# Shaping a minibinder against an Actinoplanes DUF4232 protein

The target, a DUF4232 domain-containing protein from Actinoplanes, posed a problem of grip. Its sequence, possibly just one domain, is rich in glycine, alanine, serine, threonine and proline, which offer a binder little bulk to enclose. All structures and binding outcomes here are computational predictions, and none comes from an assay.

Target sequence: MMRDVRRTMLLVTGTTGLLLAAAGCAGTASAPAASGGSGAAAATGSSTAAASPGPSSRTGNPGGSDDGGPGGESPRCHTGDLKITDRTAEGGGAAGHHSEYLLFENITGHACSLKGYPGVSFVTGDSGEQVGSAFTRTPADAPLIMLTPGDRVHATILIANPDNAGAADCKPVQTRGYRVYPPDETASAFVSHPGTACSAQGQAVGQVRPISPKQTD

Starting binder, 89 residues: GPEPRYGPYPNGRYNERERSVTELVNRLRLSDPRMQDFLQNASDDEALRYAEENFPDVDPDLFLDLVEAFRRGDSDAYFDALERIAAAQ

Modelled complex:
């Protein structure tokens, strides 16, 4: 019941024998080459603001329980808990790139959390194919974020203009928007944003930053 | 003021525990950036004082558990601490 809060007032007069750490080569940390967001493969999206709790392909599905932690429940916001939209960032983008905000709104009646990067790719439609590579992550700290009902936060994506490469190197394709996976989710949402993206293998198409804790109107 | 939003999911999916945790998150303003900055940077003494002033009937160690879970980004531990605080009120 009562954790020993009073122990924080303990006298700190503990001297202890020190063990000399033997120089152990802790071998074998494998380098994880984490590319792309979780579930960047395969999954299909739904139309914009499609509030359908569909068993249909693109609606967020809390049933993807691999990431749900023990017992299949997680306090994480699942794809279907979120309304995902975009907003063009103010027009002073970097040379050869422009910024968009992906907006994540908690549309449920309960608090949930977000931490990390969304998975993002261009697609030819709600049920369409991915165009080009998934967006790459920019290195950044990703704090734990709490969303109460109605809270809205954003992740910034930086999109390479397809004109940066020649047509043979780009192989430009019309796209209809983004397939977006919230952090650690295997179900995606479709965000309508007609445009053009490079389809060529290995062509960088965009970067994604972690979800920001700043509330977004 | 913020109104609860109905999601695309059927009403009634929330259990009493989720409701109590959501109410606590709102009351403590845990989604407010200023409160998040406090959780990140407060000393143990400041956190204990906050706990004693804002929920004196709750074991202040539960609030320290919340703060520590927040700092390490452990969502499961964070919600566990919230549930314990909510249950103790």
């Amino acid at each position: 019941m009562m954790r020993d809060v009073r122990r924080t007032m303990l006298l700190v007069t503990g001297t202890t024998g020190l063990l000399l750490a033997a120089a152990g080569c802790a071998g074998t940390a494998s380098a994880p080459a984490a590319s792309g967001g979780s579930g960047a493969a395969a999954a299909t999206g739904s139309s914009t603001a499609a509030a359908s709790p569909g068993p249909s392909s693109r609606t967020g599905n809390p049933g993807g329980s691999d990431d749900g932690g023990p017992g299949g429940e997680s306090p994480r916001c699942h794809t279907g808990d979120l309304k995902i939209t975009d907003r063009t960032a103010e027009g002073g983008g970097a040379a050869g790139h422009h910024s968009e905000y992906l907006l994540f709104e908690n549309i449920t009646g309960h608090a949930c959390s977000l931490k990390g990067y969304p998975g993002v790719s261009f697609v030819t439609g709600d049920s369409g194919e991915q165009v080009g590579s998934a967006f790459t992550r920019t290195p950044a700290d990703a704090p734990l974020i709490m969303l109460t009902p109605g809270d809205r936060v954003h992740a910034t994506i930086l999109i390479a203009n397809p004109d940066n490469a020649g047509a043979a190197d780009c192989k430009p394709v019309q796209t209809r928007g983004y397939r977006v996976y919230p952090p650690d989710e295997t179900a995606s949402a479709f965000v309508s944003h007609p445009g053009t993206a490079c389809s060529a293998q290995g062509q960088a198409v965009g970067q994604v930053r972690p979800i920001s804790p700043k509330q977004t109107d | 003021g913020p109104e609860p939003r109905y999601g695309p999911y059927p009403n009634g999916r929330y259990n009493e525990r989720e409701r109590s945790v959501t109410e606590l998150v709102n009351r403590l303003r845990l989604s407010d950036p200023r409160m998040q900055d406090f959780l990140q940077n407060a000393s143990d003494d400041e956190a204990l004082r906050y706990a004693e002033e804002n929920f004196p009937d709750v074991d202040p160690d539960l609030f320290l558990d919340l703060v520590e879970a927040f700092r390490r980004g452990d969502s499961d531990a964070y919600f566990d601490a919230l549930e314990r605080i909510a249950a103790a009120q």

A script chose each round's mutation and applied it to the current lead, the best design up to that point. The starting binder had no reliable pose on the target.

## Helices 1 and 5 and the loop at Ser31

Round 1 tried S75L in binder helix 5, where Ser75 had no assignable contacts. Should this mutation be adopted, the model indicated, the target would be held more weakly. The pose remained uncertain, so no contact explained the loss.

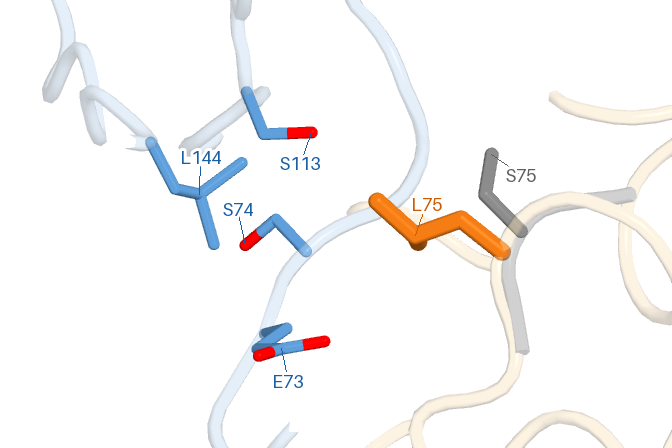
S75L near target Ser113 and Leu144, with the old binder overlaid on the new pose; the old side chain is gray, the new one orange and target residues blue. Throughout, dashed lines are the polar contacts of just the one model drawn; only those that persist from model to model count as bonds in the text.

Round 2 made S31Y, at a binder loop serine with no known partner. The variant underperformed the current lead in predicted binding. The added aromatic ring did not settle the pose, and the cause of the decline was unclear.

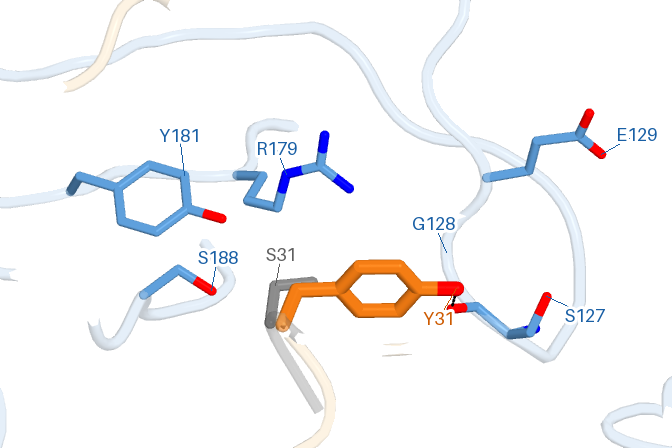
S31Y near target Glu129, Arg179 and Tyr181, with the old binder overlaid on the new pose.

Round 3 returned to the still unplaced Ser75 with S75W. Given this mutation, the binder was expected to bind worse. As with leucine, a larger hydrophobic side chain yielded no dependable interface.

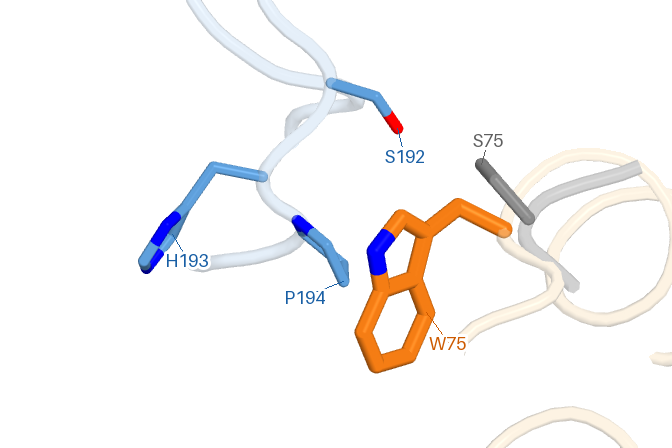
S75W near target Ser192, His193 and Pro194, with the old binder overlaid on the new pose.

Round 4 tested T22R in helix 1, where Thr22 likewise had no defined contacts. Versus the current lead, this was probably the weaker binder in the model. Without a trustworthy pose, arginine's length and charge could not be tied to any particular clash.

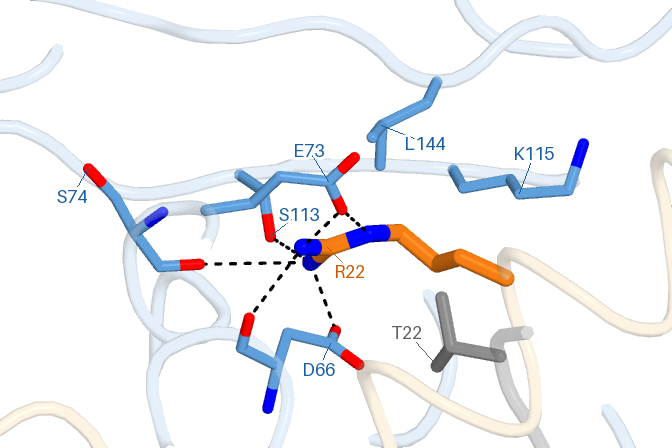
T22R near target Asp66, Glu73 and Lys115, with the old binder overlaid on the new pose.

Round 5 introduced E18Q, at a helix 1 glutamate with no established partner. Predicted affinity improved greatly, and the variant became the current lead. A confident pose emerged, with binder Gln18 resting against target His110. Glutamine keeps glutamate's size but drops its charge, so this spot probably preferred a neutral polar group.

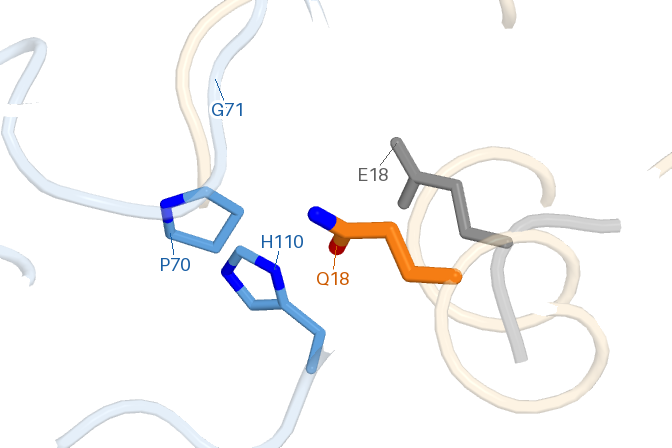
E18Q near target Pro70, Gly71 and His110, with the old binder overlaid on the new pose.

## The contact face of helices 1, 4 and 5

Round 6 applied S75E to the E18Q design, in which binder Ser75 lay against target Leu144. Modelled binding after the mutation was about unchanged, and the lead stayed. Glu75 kept that contact and both packed against and hydrogen-bonded to target Ser113, while a shift in pose brought binder Val25 onto target Met146. Repulsion from nearby target Asp184 may have cancelled these gains.

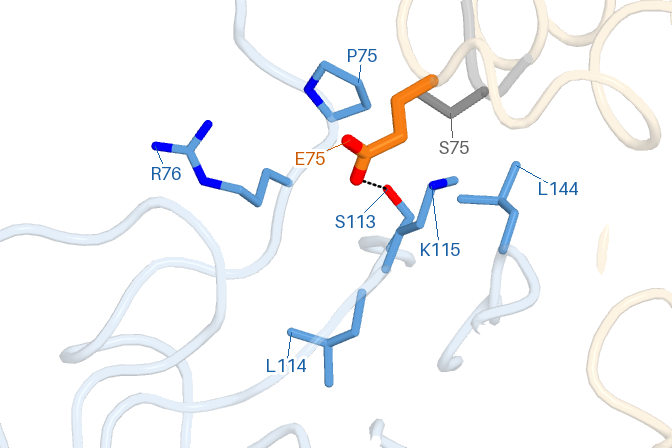
S75E among target Ser113, Lys115 and Leu144.

Round 7 retried S75W, now with the binder's serine positioned against target Leu144. Had it been adopted, the target would have been held far more weakly, by prediction. The confident pose disappeared. Alongside the leucine and glutamate results, this suggested that the position accepted polar side chains more readily than bulky hydrophobic ones.

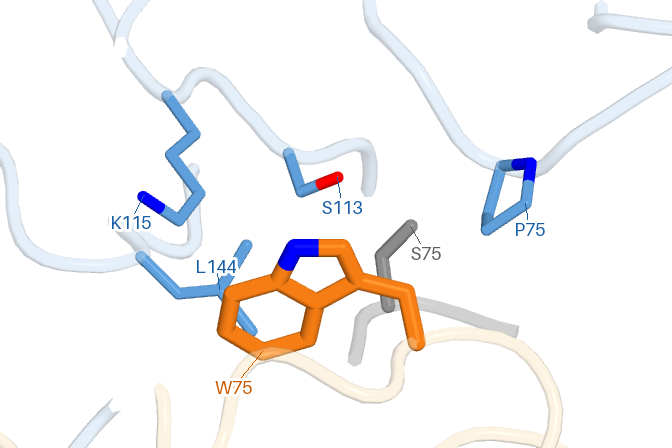
S75W near target Pro75, Ser113 and Leu144, with the variant overlaid on the earlier pose.

Round 8 made R71M in helix 4, where binder Arg71 had no lasting contact with the target. The variant fell far short of the current lead in computed binding and had no reliable pose. Contacts did not explain this, although the arginine may have supported the binder's own fold or charge balance.

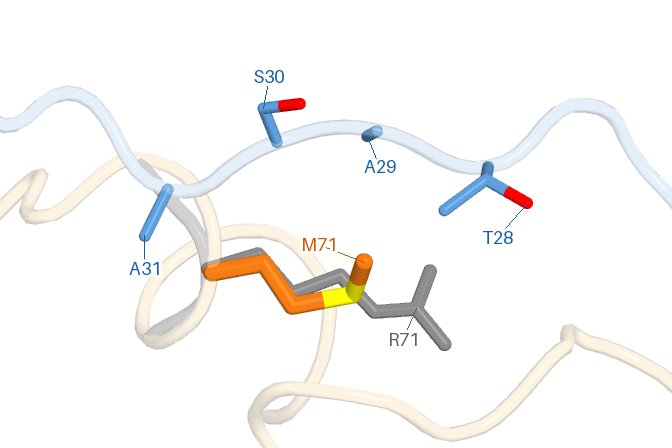
R71M near target Thr28, Ala29 and Ser30, with the variant overlaid on the earlier pose.

Round 9 tried V25A in helix 1, where binder Val25 pressed against target Thr148. With this mutation the design was expected to bind better, and it became the current lead. Ala25 only grazed target Met146 and Thr148, but the pose shifted and binder Ser75 gained a hydrogen bond to target Ser113. Trimming the branched side chain perhaps let the whole face seat better.

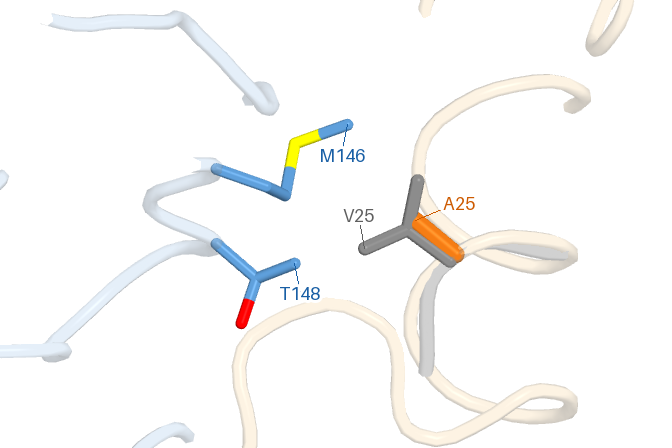
V25A near target Met146 and Thr148, with the old binder overlaid on the new pose.

Round 10 tested T22K. Binder Thr22 sat against target His110 and Pro149 and hydrogen-bonded to the backbone of Ala111. Against the current lead, the variant was predicted to be much the weaker binder, and its pose became uncertain. Lysine probably could not reproduce the close fit of a short, hydroxyl-bearing side chain, which agreed with arginine's earlier result.

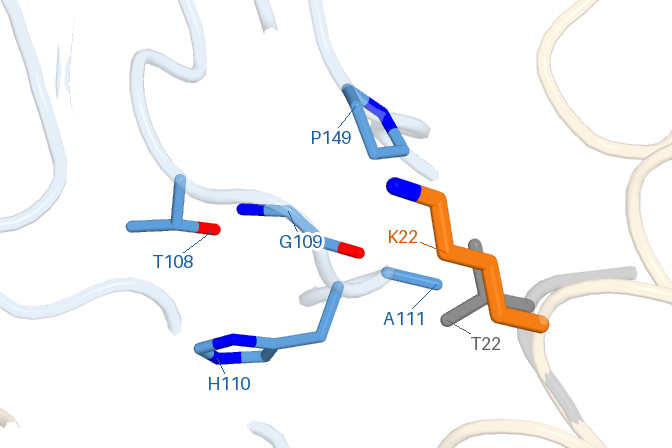
T22K near target His110, Ala111 and Pro149, with the variant overlaid on the earlier pose.

Round 11 made F79L in helix 5, where binder Phe79 nestled among target Pro75, Ala111, Cys112, Ser113 and Met146. Computed affinity declined sharply, and no dependable pose remained. Leucine is also hydrophobic, but it probably lacked the broad, flat surface needed to span this patch.

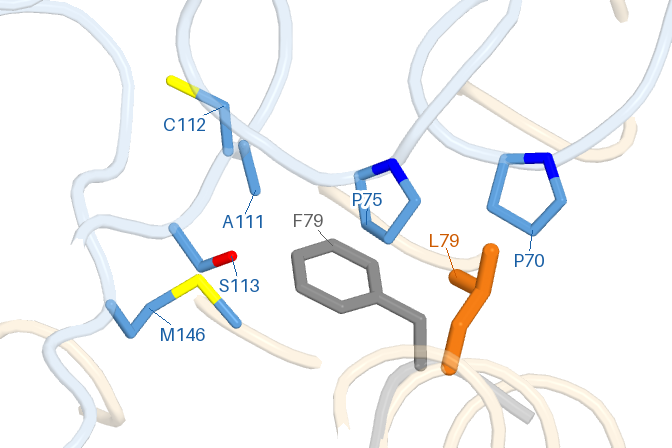
F79L among target Pro75, Ala111, Cys112, Ser113 and Met146, with the variant overlaid on the earlier pose.

## The end of helix 1 and the following loop

Round 12 tried D32I, at a binder loop aspartate with no persistent target contact. Predicted binding afterward was greatly reduced. The binder took a different pose, with Ile32 against target Lys83, Glu105 and Ile107. The new hydrophobic group may have favored a poorer docking arrangement, or the aspartate may have been stabilizing the start of helix 2.

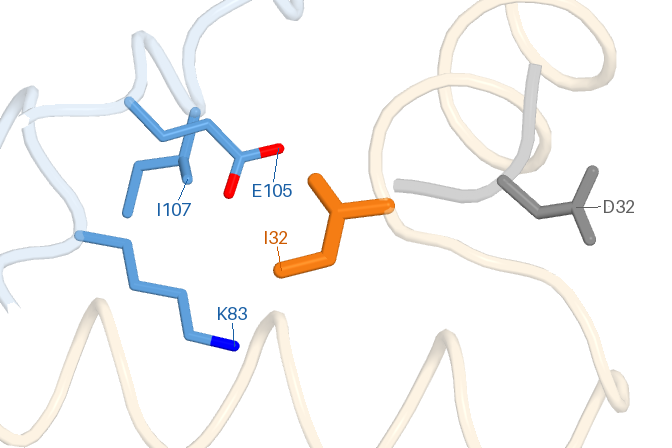
D32I near target Lys83, Glu105 and Ile107, with the old binder overlaid on the new pose.

Round 13 introduced N26M in helix 1, where binder Asn26 both touched and hydrogen-bonded to target Thr148. With it adopted, the target was predicted to be held more tightly, and the variant became the current lead. Met26 still packed against Thr148 in a shifted pose, without the hydrogen bond. A flexible nonpolar chain may have suited the threonine's methyl group, and methionine also tends to stabilize helices better than asparagine.

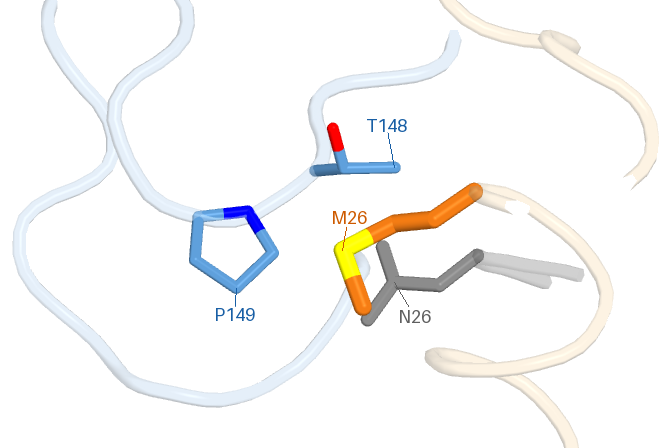
N26M beside target Thr148 and Pro149.

## The periphery on helices 2, 3 and 5

Round 14 made N54R in helix 3, where binder Asn54 had no regular target partner. The variant roughly matched the current lead in predicted binding and was not kept. Arg54 found no partner either. As the pose shifted, binder Leu30 replaced Ser31 against target Met146, and binder Tyr14 left target Gly109 and His110, with no evident net cost.

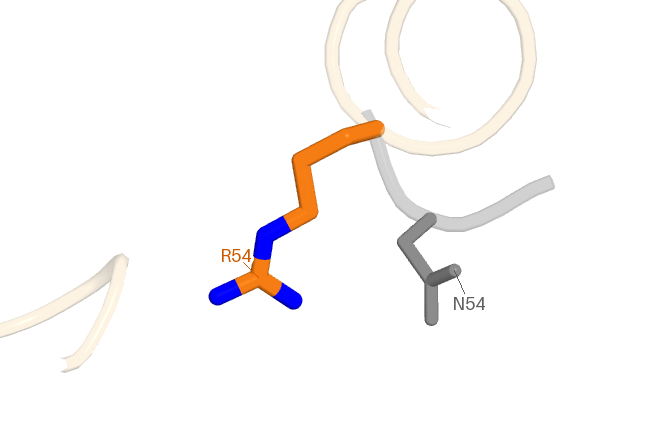
N54R, with the old binder overlaid on the new pose and no target residue close enough to draw.

Round 15 tested D37E in helix 2, where binder Asp37 made no sustained target contact. Given this mutation, the design was expected to bind about as before, so the lead stood. The pose moved, and Glu37 just brushed target Thr28. Lengthening the side chain while keeping its charge probably mattered little at the margin.

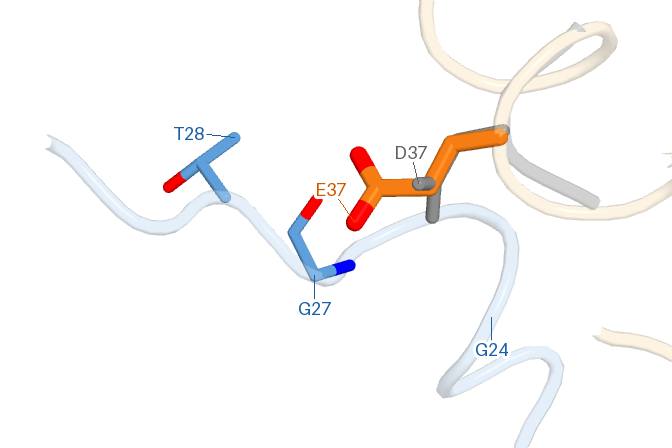
D37E near target Gly24, Gly27 and Thr28.

Round 16 reversed a helix 3 charge with E52R, at a binder glutamate that did not steadily touch the target. Versus the current lead, it was modelled as an about equally good binder and was not kept. Arg52 also stayed unpaired. In a shifted pose, binder Thr22 gained packing on target Ala111, as did binder Leu30 on target Met146. Binder Ser31 lost its packing on Met146 and its hydrogen bond to target Thr148, and binder Gln36 lost its bond to the Met146 backbone. These exchanges apparently balanced.

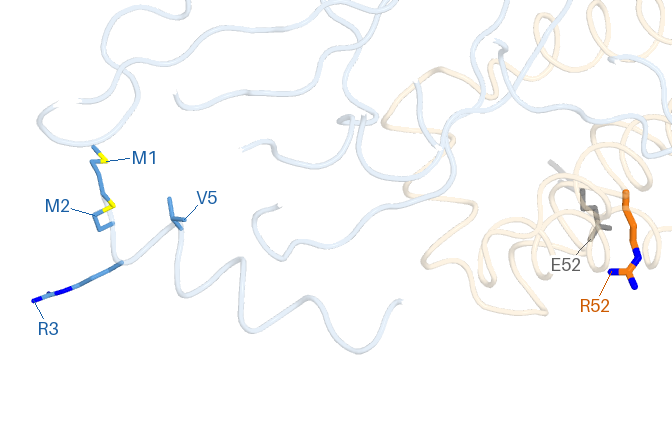
E52R near target Met1, Met2, Arg3 and Val5.

Round 17 tried A87E in helix 5, where binder Ala87 was clear of any steady target contact. Predicted affinity held about steady, and the lead was retained. Although the pose shifted, Glu87 engaged nothing, so its charge probably just faced solvent.

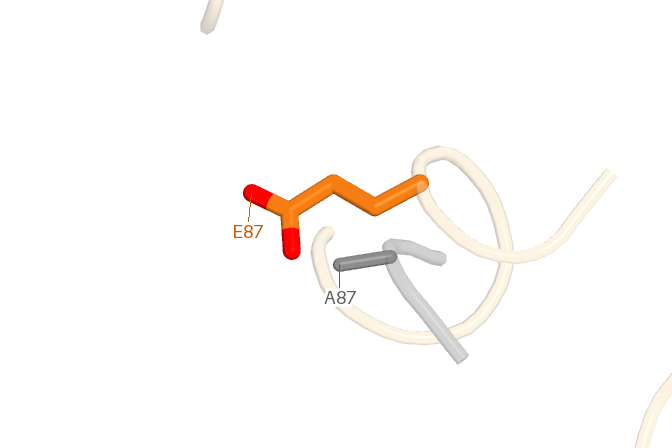
A87E, with no target residue close enough to draw.

## The assembled interface

The best design carried E18Q+V25A+N26M. It had a confidently modelled interface and was predicted to bind far better than the starting binder.

Final sequence: GPEPRYGPYPNGRYNERQRSVTELAMRLRLSDPRMQDFLQNASDDEALRYAEENFPDVDPDLFLDLVEAFRRGDSDAYFDALERIAAAQ

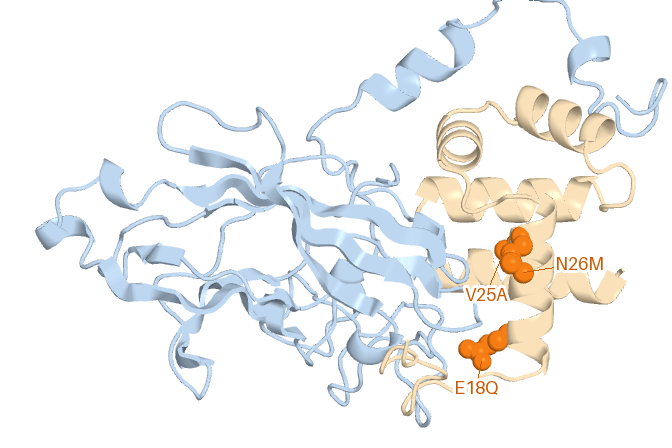
The whole final complex, with the target pale blue, the binder pale orange and the side chains that differ from the start as orange spheres.

At the target loop around His110, the predictions favored neutral, polar partners: binder Gln18 against the histidine, and compact Thr22 reaching the Ala111 backbone. Binder Tyr9 and Tyr14 covered target Thr108 through His110, though neither was varied. Near target Thr148, the preference was for small Ala25 and flexible, nonpolar Met26. Binder Ser31 hydrogen-bonded to target Thr148 and Asp151, Gln36 bonded to the Met146 backbone, and Pro33 lay against target Gln215.

The target's hydrophobic surface around Leu144 and Met146 was met by aromatic rings from binder Phe70, Tyr78 and Phe79; only Phe79 was tested, and leucine was a poor substitute. Beside them, the predictions favored a polar residue at binder position 75 that could hydrogen-bond to target Ser113.

The predictions argued against negative charge at binder position 18, long cationic side chains at 22, tyrosine at 31 and bulky hydrophobic residues at 75. They also disfavored hydrophobic replacements for Asp32 and Arg71, even though neither steadily touched the target. The substitutions tried at 37, 52, 54 and 87 were tolerated but offered no predicted gain.